The binder covered a mixed surface of the D7 salivary protein d7s6 from Aedes albopictus. On one side lay a largely hydrophobic N-terminal helix and its flanking loops, and on the other lay helices that set nonpolar side chains among polar and charged ones. All structures and binding outcomes described here came from a structure prediction model and were not measured.

Target sequence: MHSLKSSPLLAAVFLALHVTGAPFWNAKNPDELQSIAARCMDEWSPKAKDPKAALKNWKEWRLQPSNDEATKCYTKCMLENIGFYEPAEKRLKGVRIMQQWETFSRYQSADREKVHDLTDTFNFIRPLKSSSCTDVFNAYKDVHARHLETIKAILFCDGKSAEKYYKDKGKTSKQKKVLCTGS

Starting sequence of the 66-residue, three-helix minibinder: MSEREEAEELAREARRLAREILRETDSPRVRFFARYGLRLARKSPSLEARDAVEEAFELLEELRRS

A model of the two together, with the target as the first chain:
């Protein structure tokens, strides 16, 4: 039963928006985040100039060395699979950050105003010219540096938040921890 | 219609839709995204307000199907 009683213009806008089958909900739990990180590290670290040094950084959300194509492609891999970058729209999508935080905020220490500031920063970024690793990385790198603590908080890099999640669900981690290992 | 006029019209319609959604449900998740979209429609470009209100609408429809 569709009870939306909107203007014909608004109804037409929503019909047009839904024709493509755009993603509905996007949030990643701690196991999914570790699985994504493992896959992106496995794919891109062999292509790094110094794989061991690159992994040491990437494991802690340090996107270094920033002049290495492997770091840029690892970053794109993470953003796409987490859902913060939508390649079909060529956009960093603030609504995806809000989905992540809304789903898991009760386990996390992220500050509400800082989460809104992060999403506002995404909103300033116009659609990219391409989904190349370089273009995605360049759009994201300064946001990452400025908002690192909030990004890490909503992505379960605080070990207490992941522990709270597992305790609430009555389970233990099913993934080897490859991301946020030194926090 | 200019790009500015189109964006303003979309923002107005996003606000109307968000308010309608808020009247239709007490679901905290649906209301969260409707309010987020309303905040954006008051402050910034309509694309992100549209995304947020679209999310709220989809969540409302999912609840009604279940």
């Amino acid at each position: 039963m569709h009870s939306l009683k909107s203007s014909p213009l608004l109804a037409a806008v929503f019909l047009a928006l839904h024709v493509t089958g755009a993603p509905f909900w996007n949030a990643k739990n701690p196991d999914e985040l570790q699985s994504i990180a493992a896959r992106c590290m496995d794919e891109w670290s062999p292509k790094a100039k110094d794989p061991k040094a690159a992994l040491k950084n990437w494991k802690e959300w340090r996107l270094q060395p920033s002049n290495d194509e492997a770091t840029k492609c690892y970053t794109k891999c993470m953003l796409e699979n987490i859902g913060f970058y939508e390649p079909a729209e060529k956009r960093l999508k603030g609504v995806r950050i809000m989905q992540q935080w809304e789903t898991f905020s009760r386990y996390q220490s992220a500050d509400r105003e800082k989460v809104h500031d992060l999403t506002d920063t995404f909103n300033f970024i116009r659609p990219l010219k391409s989904s190349s690793c370089t273009d995605v990385f360049n759009a994201y790198k300064d946001v990452h540096a400025r908002h690192l603590e909030t990004i890490k908080a909503i992505l379960f890099c605080d070990g207490k938040s992941a522990e709270k999640y597992y305790k609430d669900k009555g389970k233990t981690s099913k993934q080897k921890k490859v991301l946020c290992t030194g926090s | 219609m200019s790009e500015r006029e189109e964006a303003e019209e979309l923002a107005r319609e996003a606000r109307r839709l968000a308010r309608e959604i808020l009247r239709e449900t007490d679901s905290p998740r649906v209301r969260f995204f409707a309010r987020y979209g309303l905040r954006l429609a008051r402050k910034s470009p309509s694309l992100e307000a549209r995304d947020a209100v679209e999310e709220a609408f989809e969540l409302l429809e999912e609840l009604r199907r279940s």

## Round 1

The mutation R to E at position 16, in helix 1, was favored by the calculation. The starting design could not be placed reliably on the target, and the new glutamate made no stable contact, so contacts did not explain the gain. This variant became the parent, the best design so far and the basis for the next round.

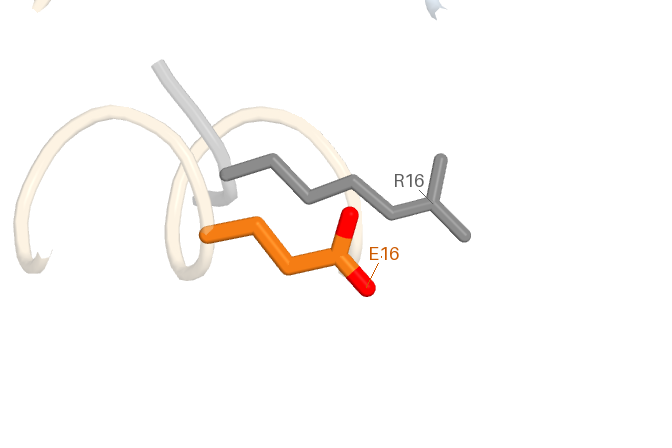
R to E at position 16, with the old side chain gray and the new one orange; target residues, otherwise blue, were too distant to draw. Here and below, any dashes link polar atoms that lie close in one sampled model; some don't hold up in repeat predictions, and the text doesn't count them.

## Round 2

The calculation favored E to P at position 48, and the mutation was kept. The binder gave up a salt bridge to target R91 but still lay against target N123, while binder E20 gained contact with target L10. Proline is often well suited to the beginning of a helix and may have steadied helix 3.

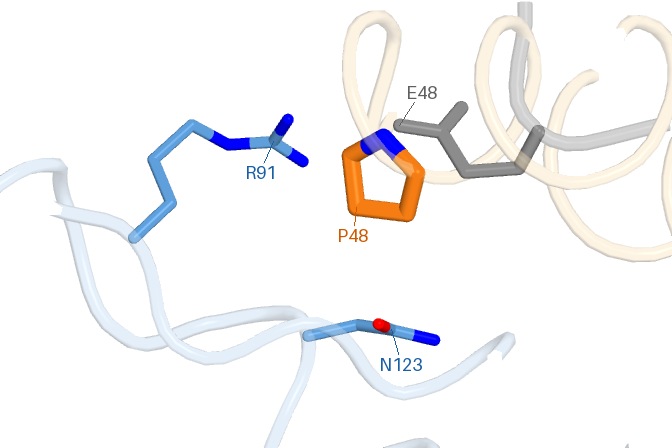
E to P at position 48, with target R91 and N123.

## Round 3

Together, E to R at position 9, F to Y at position 33 and E to Q at position 58 were favored, giving a new parent. On helix 2, binder Y33 preserved the ring's packing against target V95, M98, Q99 and E102 and added a hydrogen bond to E102. Position 9 remained without stable contacts, and position 58 stayed against target F24. The added hydroxyl plausibly suited this partly polar patch, although its effect was not isolated.

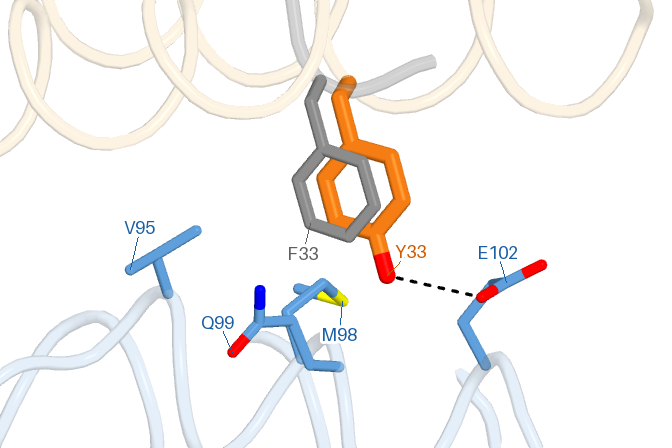
F to Y at position 33, with target V95, M98, Q99 and E102.

## Round 4

T to S at position 25, S to N at position 27, F to Y at position 57 and Q to R at position 58 were favored as a set and carried forward. The two loop positions had no lasting target contact before or after. On helix 3, binder Y57 kept target F14 and exchanged L4 for L10, while the longer binder R58 reached target A22 and P23 as well as F24. Binder Y33 and E55 also gained target F24, though Y33 lost target V95. Fuller coverage of this target loop may have accounted for the gain.

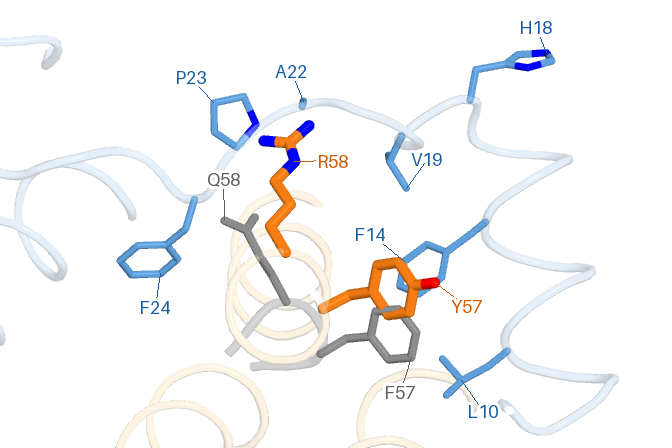
Q to R at position 58 and F to Y at position 57, with target L10, F14, A22, P23 and F24.

## Round 5

Y to L at position 36, E to L at position 55, L to F at position 59 and E to K at position 62 were strongly disfavored, leaving no reliable pose. In the parent, binder Y36 hydrogen-bonded to target T119 and N123, binder E55 to target Q99 and the W25 backbone, and binder E62 to the backbone of target F24, which binder L59 also touched. Leucine side chains cannot form such bonds, a possible cause.

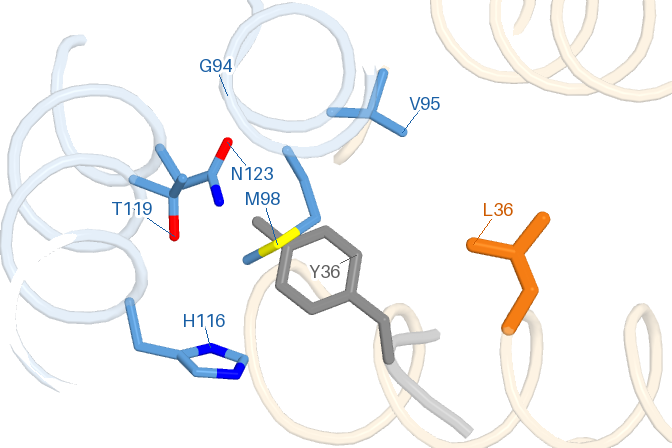
Y to L at position 36 on the parent's pose, with target V95, M98, H116, T119 and N123.

## Round 6

Combining Y to F at position 33, Y to L at position 36, P to A at position 48 and R to E at position 58 was heavily disfavored. The variant could not be placed with confidence. It lacked both hydrogen-bonding hydroxyls of helix 2, the proline beside target N123 and the arginine along target A22 to F24, any of which could have mattered.

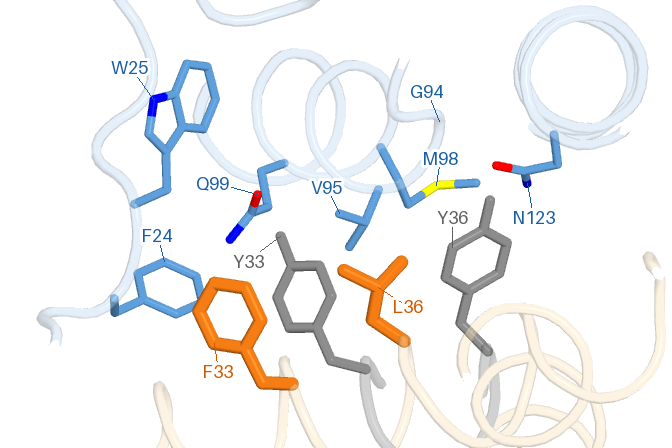
Y to F at position 33 and Y to L at position 36 on the parent's pose, with target F24, V95, M98, Q99 and N123.

## Round 7

I to F at position 21, R to Y at position 23, F to W at position 32 and K to L at position 43 were disfavored by a wide margin. No dependable complex emerged. Binder F32 had rested on target M98, W101 and E102, where tryptophan may have been too large, and leucine could not replace the salt bridge from binder K43 to target D120. The two helix 1 positions had made little or no contact.

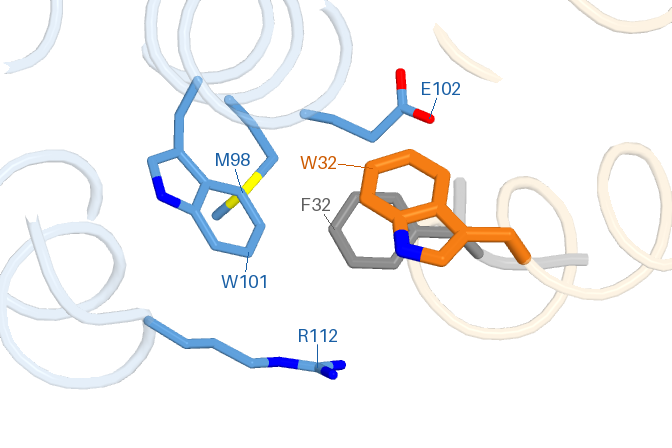
F to W at position 32 on the parent's pose, with target M98, W101, E102 and R112.

## Round 8

With L to E at position 17, E to Y at position 20 and E to D at position 62, the design was strongly disfavored and its placement became uncertain. Binder L17 had lain on target L10, V13 and F14, a hydrophobic patch probably ill suited to a carboxylate. The other mutations put hydrogen bonds to target S7 and the F24 backbone at risk.

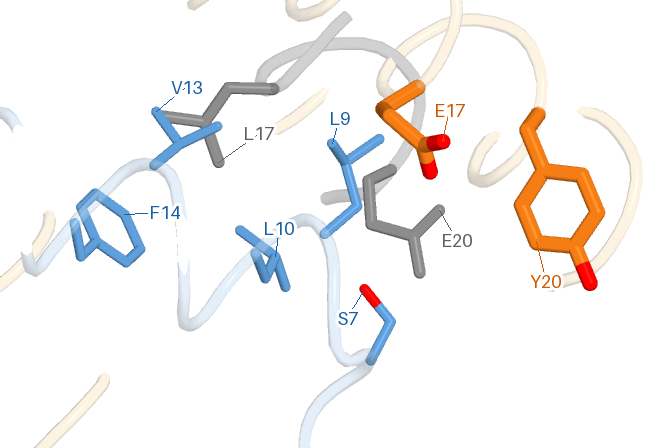
E to Y at position 20 and L to E at position 17 on the parent's pose, with target S7, L10, V13 and F14.

## Round 9

Y to M at position 36, E to L at position 55 and R to W at position 58 were sharply disfavored by the calculation, which found no convincing pose. The new side chains offered hydrophobic surface, but this apparently did not make up for the hydrogen bonds of binder Y36 and E55 or the fit of binder R58 along the target loop.

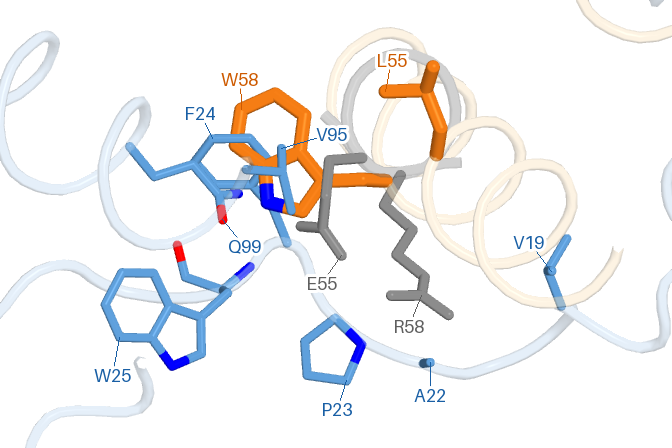
R to W at position 58 and E to L at position 55 on the parent's pose, with target A22, P23, F24, W25 and Q99.

## Round 10

A variant carrying Y to N at position 36, A to Q at position 52, E to K at position 55 and R to D at position 58 was heavily disfavored and lacked a trustworthy pose. Asparagine, though polar, was probably too short to span target V95, M98 and H116 as tyrosine had. Two charges facing target F24 were also reversed, and binder A52, which had only grazed target V95, was enlarged.

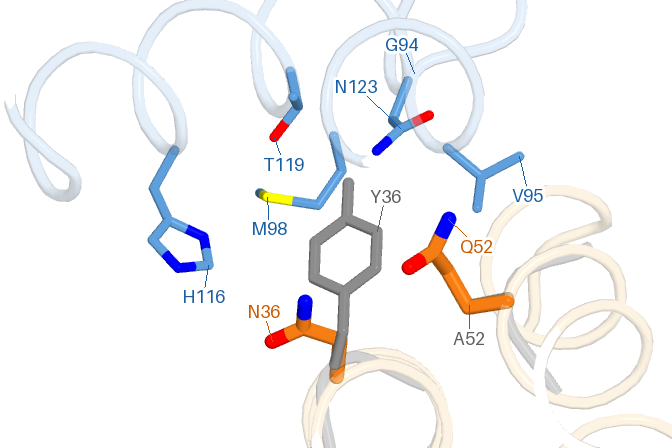
Y to N at position 36 and A to Q at position 52 on the parent's pose, with target V95, M98, H116, T119 and N123.

## Round 11

Alone, A to L at position 11 was strongly disfavored. Neither residue made steady target contact from helix 1, yet the pose shifted: binder L17 lost target F14, and binder Y33 lost target F24 and Q99. The larger side chain may have disturbed the packing of the binder's own helices.

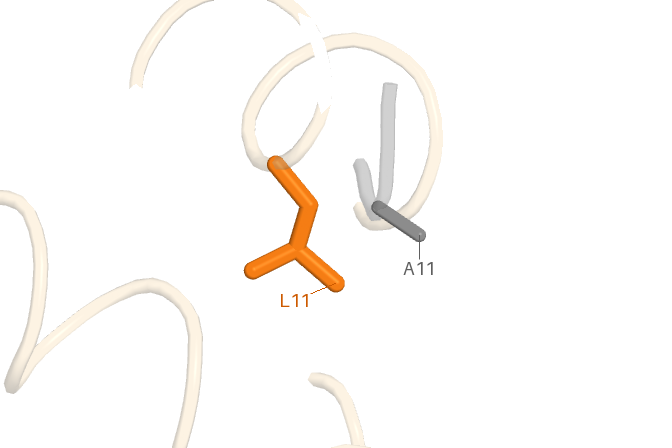
A to L at position 11, with no target residue near enough to draw.

## Round 12

L to A at position 17, Y to F at position 33 and Y to L at position 36 were greatly disfavored, and no pose could be assigned confidently. Alanine offered less surface to target L10, V13 and F14, and the groups that had hydrogen-bonded to target E102, T119 and N123 were gone. Either loss could have contributed.

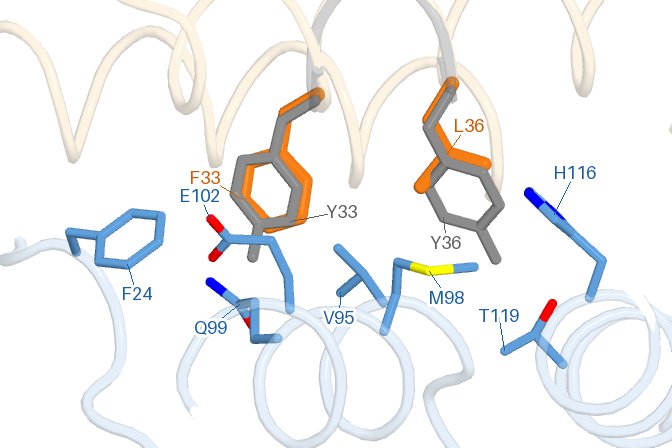
Y to F at position 33 and Y to L at position 36 on the parent's pose, with target F24, M98, E102, H116 and T119.

## Round 13

E to M at position 20, R to Y at position 58 and E to S at position 61 were strongly disfavored. Binder M20 merely brushed target S7, without the former hydrogen bond, and binder Y58 kept target F24 but not A22 or P23. Position 61 had no stable contact either way. Binder E55 also lost its bond to the target W25 backbone. These losses seemed to outweigh a new salt bridge between binder R50 and target E89.

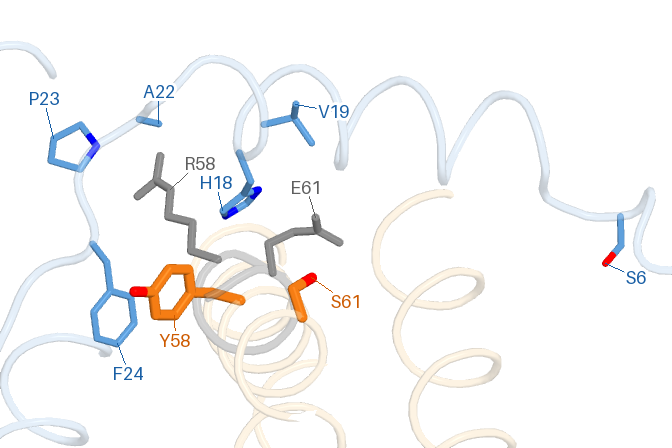
R to Y at position 58 and E to S at position 61, with target S6, A22, P23 and F24.

## Round 14

E to K at position 20, R to E at position 29, E to D at position 62 and R to Y at position 64 were disfavored by a large margin. The binder adopted a different pose. Binder R29 had formed a salt bridge with target E102 and a hydrogen bond with T103, whereas binder E29 lay against target F24 and W25, perhaps repelled by its former partner. The other three new residues held no steady contacts.

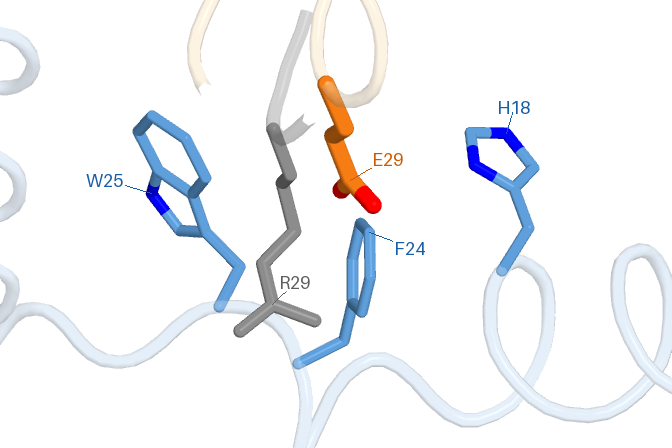
R to E at position 29, with target H18, F24 and W25.

## Round 15

V to A at position 30, in helix 2, was disfavored by the calculation. Neither side chain consistently touched the target, so the contacts offered no explanation.

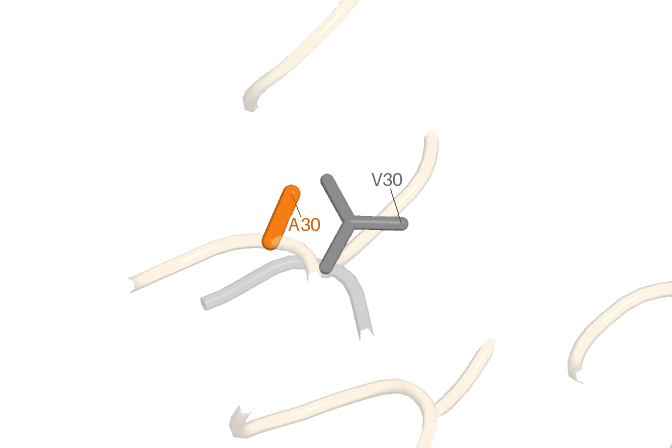
V to A at position 30, with no target residue within drawing distance.

## Round 16

E to D at position 20, I to L at position 21, D to E at position 51 and R to S at position 64 were strongly disfavored. In a shifted pose, position 51 traded salt bridges with target R91 and K93 for one with R126, and position 20 lost its bond to target S7. Binder L21 gained target F14, but position 64 left the target's N-terminus and binder R29 lost its salt bridge to target E102. Both acids kept their charge, suggesting that side-chain length may have mattered.

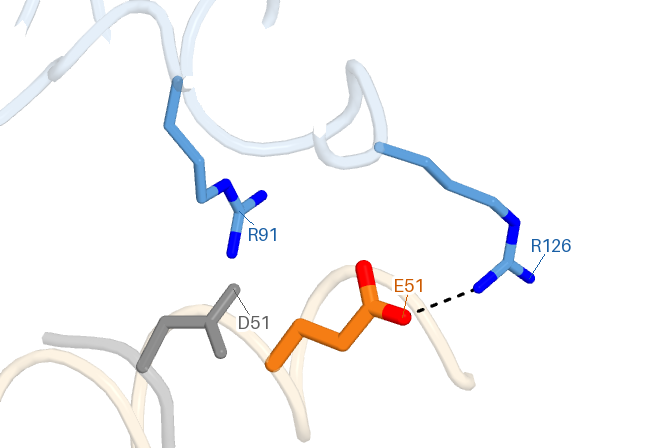
D to E at position 51, with target R91 and R126.

## Round 17

The helix 3 mutation E to R at position 54 was disfavored. The glutamate had lightly touched target L17 and V19, and the arginine only skimmed target L17 and E89. Among other changes, binder R50 gained a salt bridge to target E89, while binder Y33 and E55 both lost packing against target F24, possibly the greater cost.

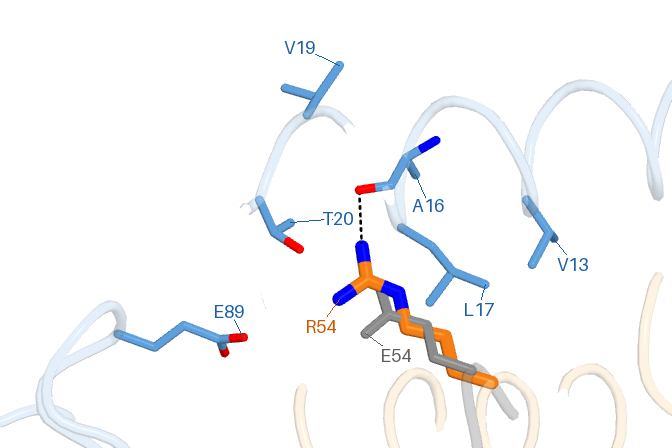
E to R at position 54, with target L17, V19 and E89.

## The resulting interface

The best design came from round 4 and was strongly favored over the start. Its new residues were R9, E16, S25, N27, Y33, P48, Y57 and R58.

Final sequence: MSEREEAERLAREARELAREILRESDNPRVRFYARYGLRLARKSPSLPARDAVEEAYRLLEELRRS

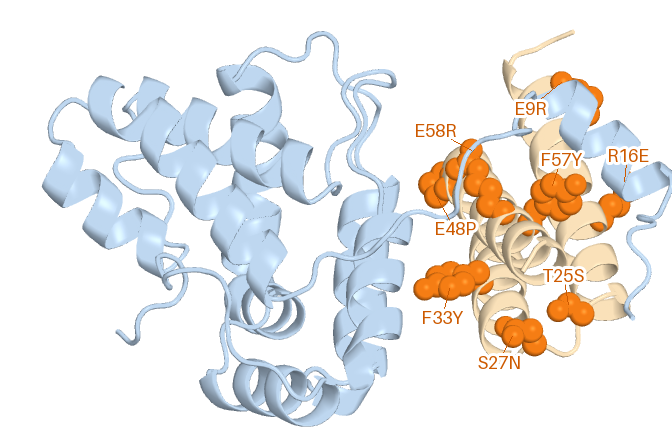
The final complex, with the target pale blue, the binder pale orange and side chains differing from the start as orange spheres.

On binder helix 2, the predictions favored aromatic residues flanked by positive charges. F32 covered target M98 and W101, Y33 bonded to target E102, and Y36 bonded to target T119 and N123. On either side, R29 paired with target E102, and R39 and K43 with target D120.

On binder helix 3, they favored proline at 48, a short acid at 51 for target R91 and K93, and E55, R58, L59 and E62 around target F24, with the glutamates bonding to the loop backbone. The target's N-terminal helix was met by a hydrophobic residue at binder position 17 and an aromatic one at 57, with glutamate at 20 reaching target S7.

The predictions argued against replacing hydrogen-bonding residues with hydrophobic ones, reversing interface charges, or changing the length of the contacting acids, although this evidence came mostly from combined mutations. Single mutations also argued against enlarging binder A11 or trimming V30, even though neither steadily touched the target.